Our target was the Mlr0480 protein from Hyphomicrobiales: MKPHVRAAVAAIALSHSSGRNVSSVYSYSELKYVNIDASVQGNVVDAYDYNNSCHIDGTLPSLYHYGQNSHIDLQPQSGGQYDGYDYGSNSHFELTVSGNSAELYDYGEGGFFSFST

We started from an 81-residue minibinder: KLSKKEFREKGAERLKELGKEIEPSKYFVVNISESAAEGKTEEEILEILRKRGMDAIPFRDENGNVFYFLYPKEELEELAQ

Folding the sequences together gives this model.
């Protein structure tokens, strides 16, 4: 997955899990903030990546990323777990939310990426 | 390149070696990108993470790759017993 796509799905999952809007996430992998608005009402997602000027929207688990013009599957599980697939990079990912932090494993790149609000 | 399972196993082993038994739900694993780490020492990276309220334990795999176990400073009080 591209770095900004990982940050977008993390922001969406953090918003979905908390029931609150997210205005940015800190990337521990990049040691910087990423400016992404994410609003999730039930399973209806409306997000905007200010760094890349692109929208992400849909109804979980089915999202569309307008920056890469491809779908993203983000399936909620129990206990803050999410299973995902990024059609833009043809990569599975797994995402775990705990409190205000998210951990993403990218099967395409074979690594962990972590975020917090 | 380590698999997800191998990362978890190495993390558990490293924490046990340090006398820490931290539940998997209490810490995160992160690979810090080469560009983010460029020009920084390990101590500088640890200090950046501490300013974010995180303690970090570096681990170097057999290929020389470094990853970090991150946990909130408050989680350590459960181990002080």
């Amino acid at each position: 997955m591209k770095p900004h796509v990982r940050a977008a799905v993390a922001a969406i999952a953090l918003s979905h899990s908390s029931g609150r809007n997210v205005s940015s996430v800190y990337s521990y992998s990049e040691l910087k903030y990423v400016n992404i608005d994410a609003s999730v009402q039930g399973n209806v997602v409306d997000a905007y990546d200010y760094n890349n000027s692109c929208h992400i929207d849909g109804t979980l688990p089915s999202l569309y990323h307008y920056g890469q013009n491809s779908h993203i599957d983000l399936q909620p599980q129990s206990g803050g777990q999410y299973d995902g697939y990024d059609y833009g990079s043809n990569s599975h990912f797994e995402l775990t939310v705990s409190g205000n932090s998210a951990e993403l494993y990218d099967y395409g790149e074979g690594g962990f990426f972590s975020f917090s609000t | 390149k380590l698999s997800k399972k191998e990362f978890r196993e190495k993390g558990a082993e490293r924490l046990k070696e340090l006398g820490k038994e931290i539940e998997p739900s209490k810490y995160f694993v992160v690979n810090i990108s080469e560009s983010a780490a460029e020009g920084k020492t390990e101590e500088e990276i640890l200090e950046i993470l501490r300013k974010r309220g995180m303690d970090a334990i570096p681990f170097r795999d057999e290929n020389g790759n470094v990853f970090y176990f991150l946990y909130p400073k408050e989680e350590l009080e459960e181990l002080a017993q």

The site lay mostly on the target's strands and neighbouring loops. The binder's first strand and the loop after it made backbone hydrogen bonds to target Glu103, Phe112, Ser114 and Ser29. Its first helix rested on target Tyr105 and Phe112, and its second on target Tyr26, Tyr28 and Leu31. All structures and binding changes here came from computation, not from experiment. Each step mutated the best design so far, which I'll call the parent.

We began with Phe28Met/Val29Ile, in the binder's first strand. Phe28 lay against target Ser98, Ser101 and Glu103, while Val29 touched target Phe112 and bonded through its backbone to Glu103 and Ser114. The predicted result was a gain in binding over the parent, and both mutations were kept. Ile29 preserved the valine's contacts, and Met28 met target Tyr28, Ser101 and Ser114. The flexible methionine may have fitted better, but neither mutation was tested alone.

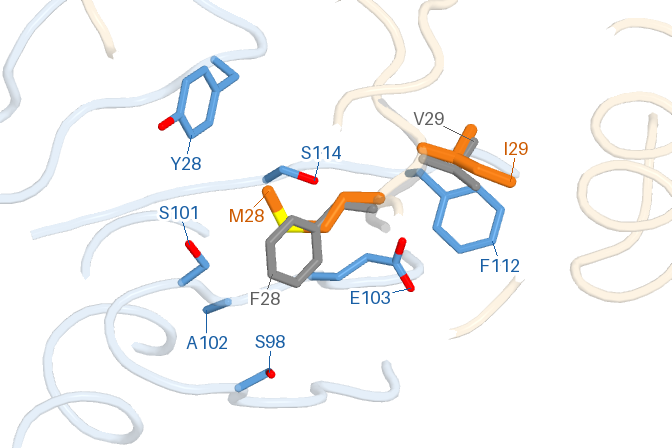
Phe28Met/Val29Ile near target Tyr28, Ser101, Glu103, Phe112 and Ser114, with old side chains gray, new ones orange and target residues blue. Only one of the repeated predictions is pictured each time, with dashes for its possible hydrogen bonds; a bond that most other predictions lack is treated as absent in the text.

Next came Ala36Met/Lys40Phe, in the binder loop following that strand. Ala36 touched target Glu30 and Leu31, and Lys40 had no steady partner in this parent. Following these mutations, predicted binding was reduced, and they were dropped. Phe40 reached target Leu31, but Met36 made no lasting contact, and hydrogen bonds from binder Asn31 to target Phe112 and from binder Ser33 to target Glu30 were lost. The added bulk may have displaced the loop.

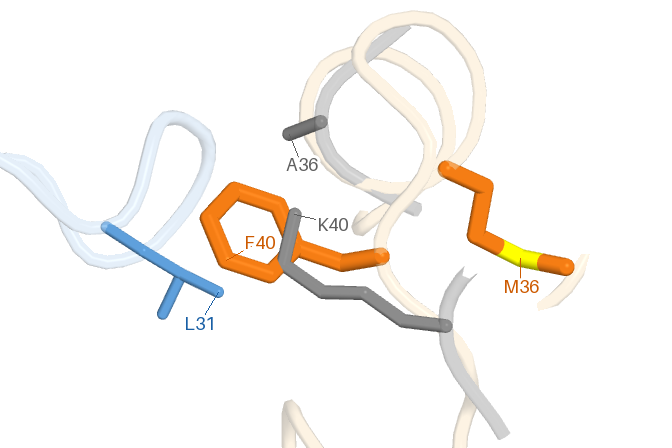
Ala36Met/Lys40Phe near target Leu31, with the old binder laid onto the new pose.

Arg52Ala, in the binder's second helix, removed a side chain that lay on target Tyr26 and Tyr33 and hydrogen-bonded to the latter. It was predicted to leave binding about unchanged, so the parent stayed. The alanine touched only Tyr26, suggesting that the Tyr33 contact added little overall.

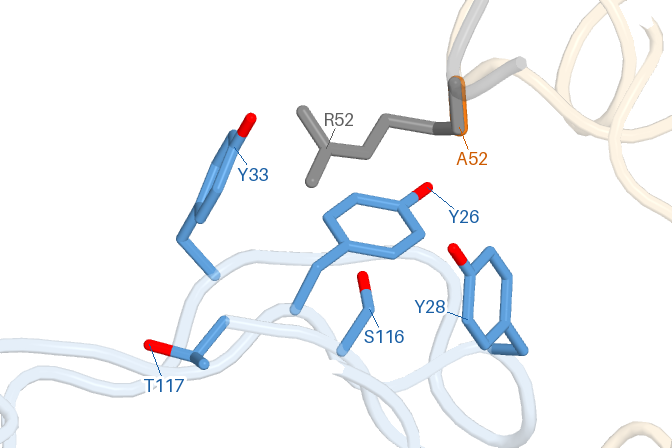
Arg52Ala beside target Tyr26, Tyr33 and Ser116.

In the binder's first helix, Lys4Gly replaced a lysine that formed a salt bridge with target Glu94 and leaned on Tyr105 and Phe112. The variant was modelled as about equally effective, and was not kept. Glycine only grazed those rings, while binder Phe67 gained contact with target Phe112. Perhaps the salt bridge was worth little, as is common where water competes for the charges.

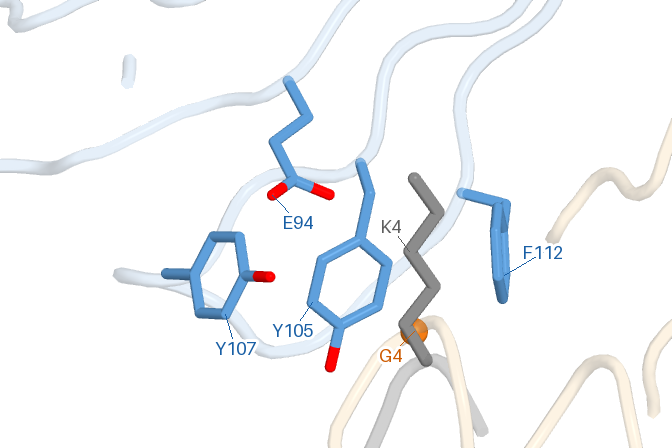
Lys4Gly beside target Glu94, Tyr105 and Phe112.

One turn along, Arg8Gly removed the binder's salt bridge to target Glu103. With glycine swapped in, the design was expected to bind much like the parent, which we retained. Gly8 had no steady contact, so this charge pair also seemed dispensable on its own.

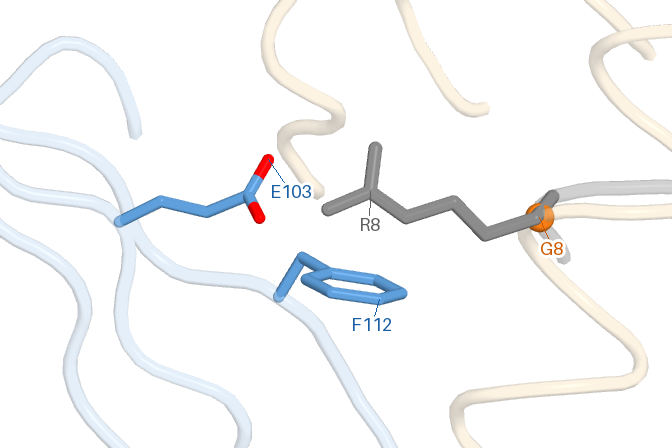
Arg8Gly beside target Glu103 and Phe112.

Leu2Gly changed the binder's opening loop, where the leucine's backbone bonded to target Tyr105. The computed result was parity with the parent, and the leucine stayed. Gly2 held no stable contact, and binder Phe7 also lost touch with Tyr105, suggesting that this edge of the interface carried little load.

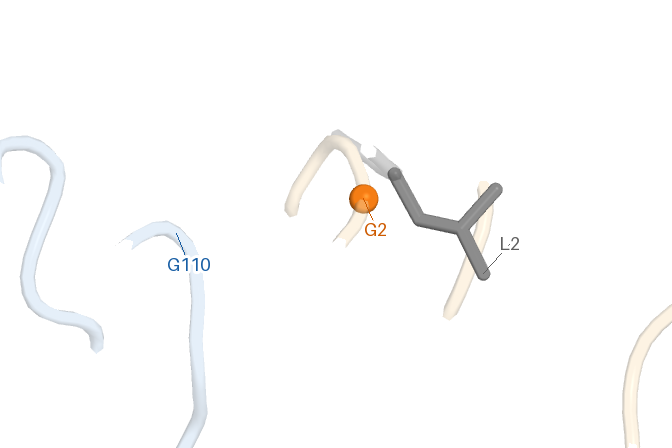
Leu2Gly beside target Gly110.

Back in the binder's first strand, Val30Leu enlarged a residue nestled among target Tyr28, Ser29, Phe113 and Ser114. After this mutation, modelled binding was reduced, and we kept the parent. Leucine touched only Tyr28 and Ser29, and binder Met28 came away from target Ser101. The space was probably too tight for a longer side chain.

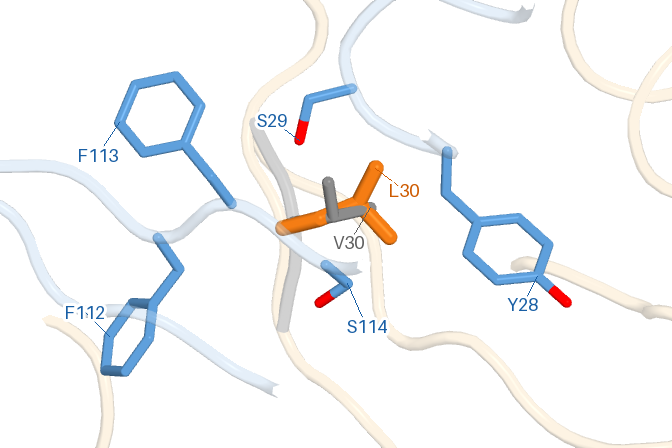
Val30Leu among target Tyr28, Ser29, Phe113 and Ser114.

Val30Thr gave that same valine, among the same neighbours, a hydroxyl in place of a methyl. It was predicted to make a better binder, and became the parent. Thr30 lay against target Tyr28 and hydrogen-bonded to the backbone of target Ser114, although binder Asn31 lost its bond to target Ser29. Threonine likely suited the spot by keeping valine's compact, strand-friendly shape while satisfying a polar backbone group.

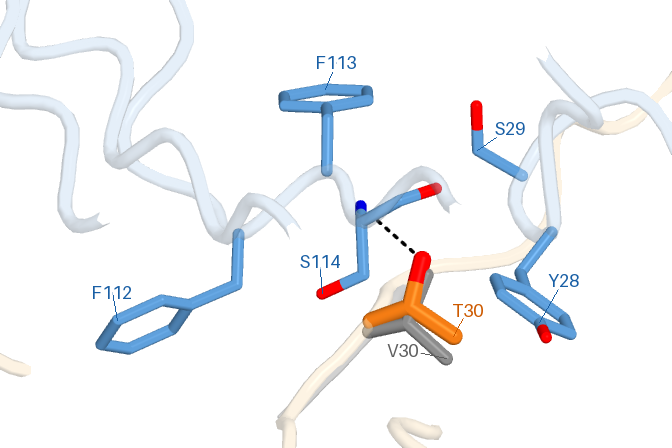
Val30Thr among target Tyr28, Ser29, Phe113 and Ser114.

Phe67Tyr added a hydroxyl to a ring in the binder's third strand that had no steady target contact in this parent. The variant was an equally effective binder in the prediction, and was set aside. Tyr67 found no partner either, which probably explained the result, though binder Lys40 now touched target Leu31.

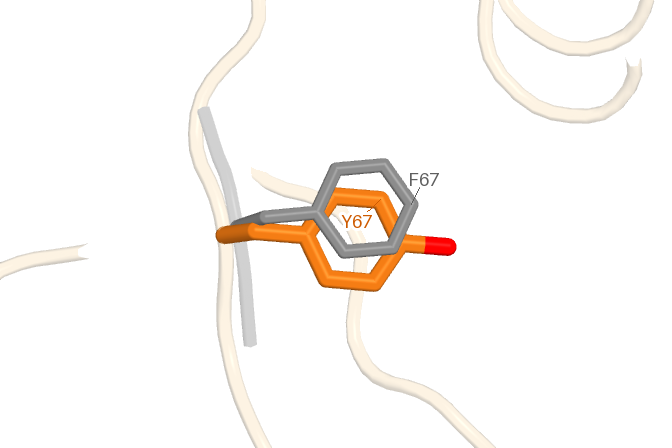
Phe67Tyr, with no target residue close enough to be drawn.

The next step, Lys4Gln, returned to the binder lysine that paired with target Glu94 and lay on Tyr105 and Phe112. With glutamine in place, computed binding ended up like the parent's, so the lysine remained. Glutamine kept the ring contacts without the salt bridge, and binder Lys40 again met target Leu31. As with glycine, the charge appeared unnecessary.

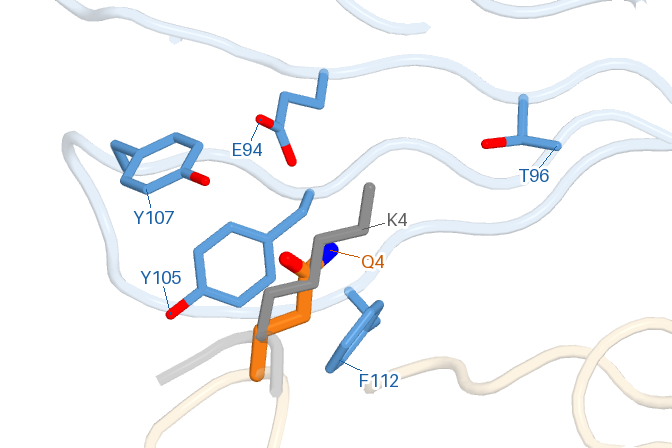
Lys4Gln beside target Glu94, Tyr105 and Phe112.

Phe7Leu, in the binder's first helix, replaced a ring that rested on target Phe112. The predicted result was a gain over the parent, and the mutation was carried forward. Leucine touched the same residue, so the contacts alone did not explain the gain. A smaller aliphatic side chain may have sat more comfortably against the target's ring.

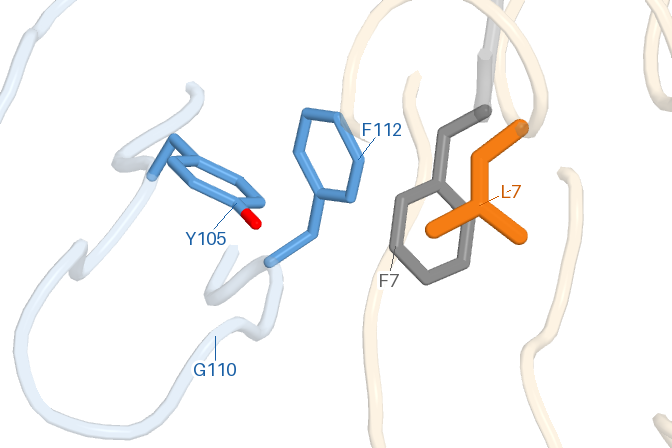
Phe7Leu beside target Tyr105, Gly110 and Phe112.

Thr30Ile then replaced the binder threonine that touched target Tyr28 and bonded to the Ser114 backbone. Following this mutation, computed binding was reduced, and threonine stayed. Isoleucine touched both residues but could not make that hydrogen bond. Binder Asn31 regained its bond to target Ser29, while binder Leu49 left target Tyr28. Here again, a small polar residue seemed to fit better than a larger hydrophobic one.

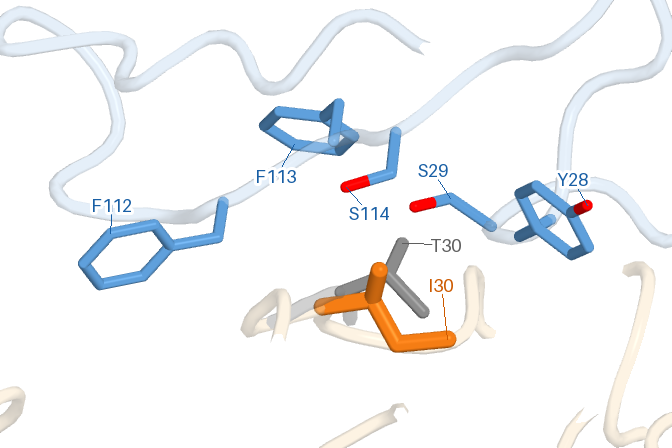
Thr30Ile among target Tyr28, Ser29 and Ser114.

Leu7Trp put a large ring where the binder's leucine met target Phe112. It was predicted to make a poorer binder, and was discarded. Tryptophan still touched Phe112, but binder Asn31 lost a hydrogen bond to that residue's backbone, and binder Ile32 lost contact with target Ser29. With leucine ahead of both aromatics, excess bulk was the likely problem.

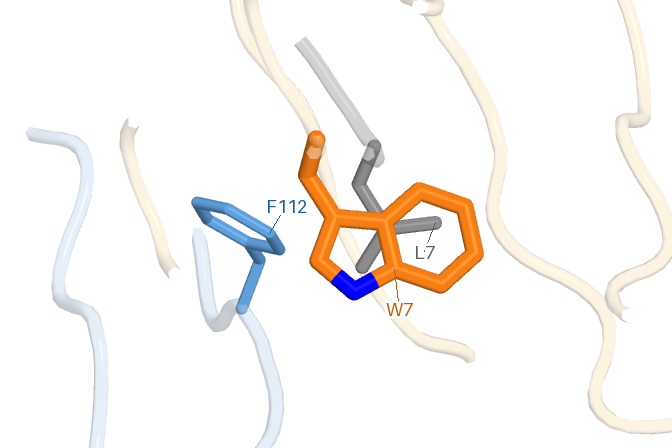
Leu7Trp beside target Phe112.

Arg52Ala came up again, now in a parent carrying Thr30 and Leu7. The binder's arginine lay on target Tyr26 and Tyr33 and hydrogen-bonded to Tyr33 and Ser116. The variant was modelled as a stronger binder, and became the parent. Alanine kept only the Tyr26 contact, but binder Leu49 gained target Leu31 and binder Phe67 gained target Phe112. Removing the long side chain may have let this binder settle more closely. Since the same mutation had been neutral earlier, its value apparently depended on the surrounding sequence.

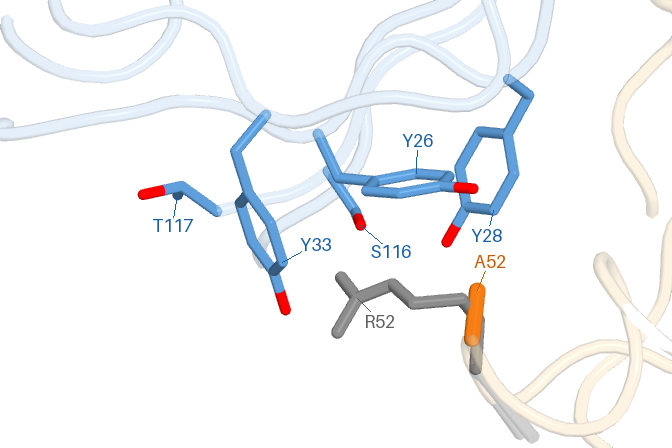
Arg52Ala beside target Tyr26, Tyr33 and Ser116.

Thr30Gly/Ile32Asn changed both the binder threonine that engaged target Tyr28 and Ser114 and a loop isoleucine that rested on target Leu31. With the pair swapped in, the design ended up a far weaker binder in the prediction, and was dropped. It could not be placed reliably on the target, so no new contacts could be read. Glycine may have loosened the strand, and asparagine may have spoiled a hydrophobic contact, but their effects could not be separated.

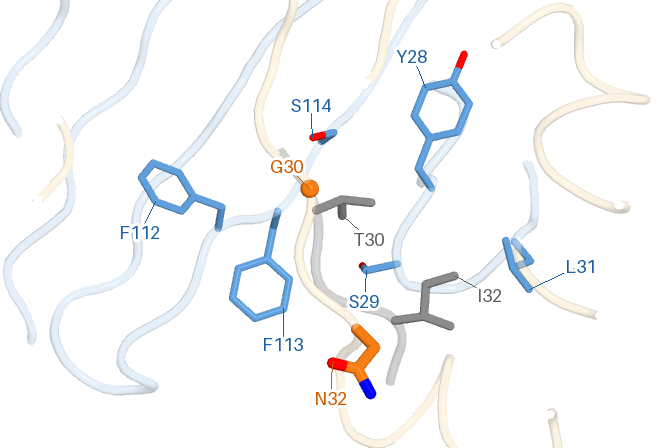
Thr30Gly/Ile32Asn near target Tyr28, Leu31 and Ser114.

In the binder's third strand, Leu70Asn replaced a leucine lying against target Tyr28. The computed result was a loss relative to the parent, so leucine stayed. Asparagine scarcely reached the ring, and its polar amide was probably a poor substitute for a hydrophobic cover.

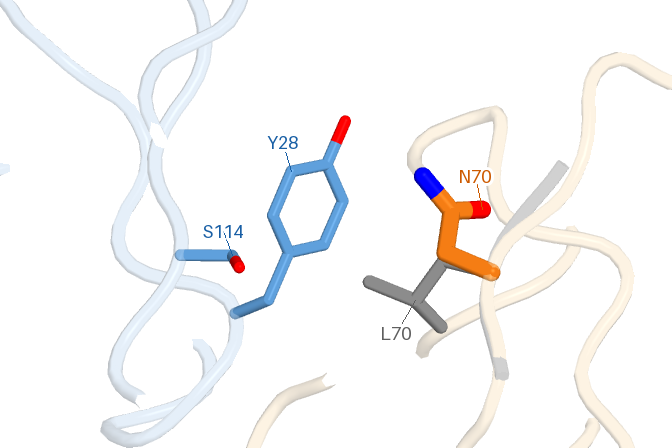
Leu70Asn beside target Tyr28 and Ser114.

Phe67Tyr was then repeated, with the binder's ring now touching target Phe112. Predicted binding was essentially unaltered, and the parent stood. Tyrosine made the same contact, so the hydroxyl seemed neither to help nor to hinder.

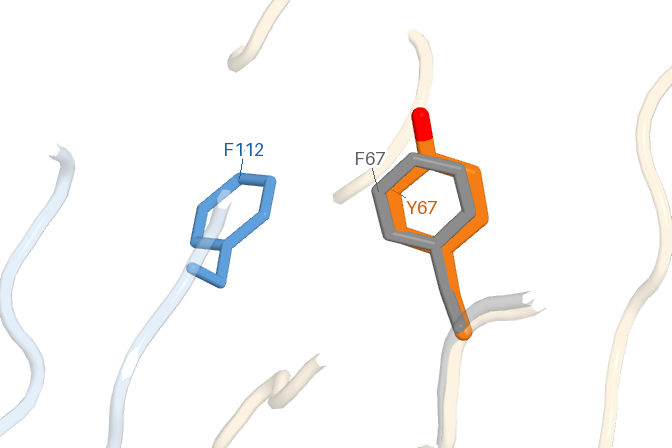
Phe67Tyr beside target Phe112.

The best design overall carried Phe7Leu/Phe28Met/Val29Ile/Val30Thr/Arg52Ala and was predicted to bind far better than the start, with a confidently modelled interface.

Its sequence was: KLSKKELREKGAERLKELGKEIEPSKYMITNISESAAEGKTEEEILEILRKAGMDAIPFRDENGNVFYFLYPKEELEELAQ

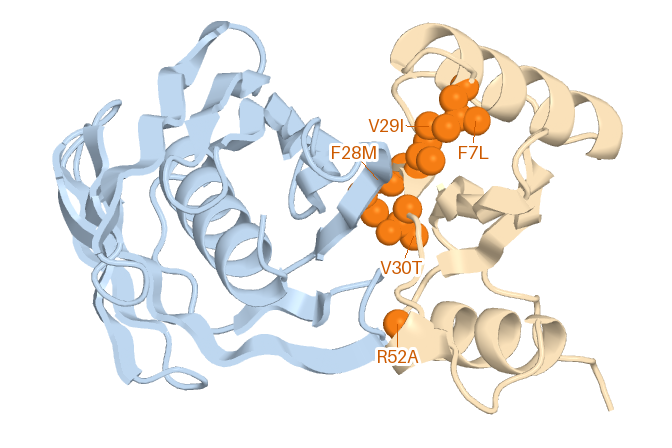
The whole final complex, with the target pale blue, the binder pale orange and the side chains that differ from the start as orange spheres.

So what did this target want from a binder? The predictions favored a strand and loop, binder residues 28 to 33, hydrogen-bonded to target Glu103, Phe112, Ser114, Ser29 and Glu30. Within that stretch they favored Met28 and Ile29, tested only together, and a threonine at position 30, compact and able to bond to the Ser114 backbone. Around it they favored modest hydrophobic side chains: binder Leu7 on target Phe112, binder Leu70 on target Tyr28 and, once Thr30 and Leu7 were present, binder Ala52 by target Tyr26.

The salt bridges from binder positions 4 and 8 each appeared optional, as did the leucine at 2, and position 67 accepted phenylalanine or tyrosine. The predictions argued against aromatics at 7, leucine or isoleucine at 30, and a polar asparagine at 70. They also disfavored the bulky loop pair Ala36Met/Lys40Phe and, most strongly, Thr30Gly/Ile32Asn at the centre of the interface.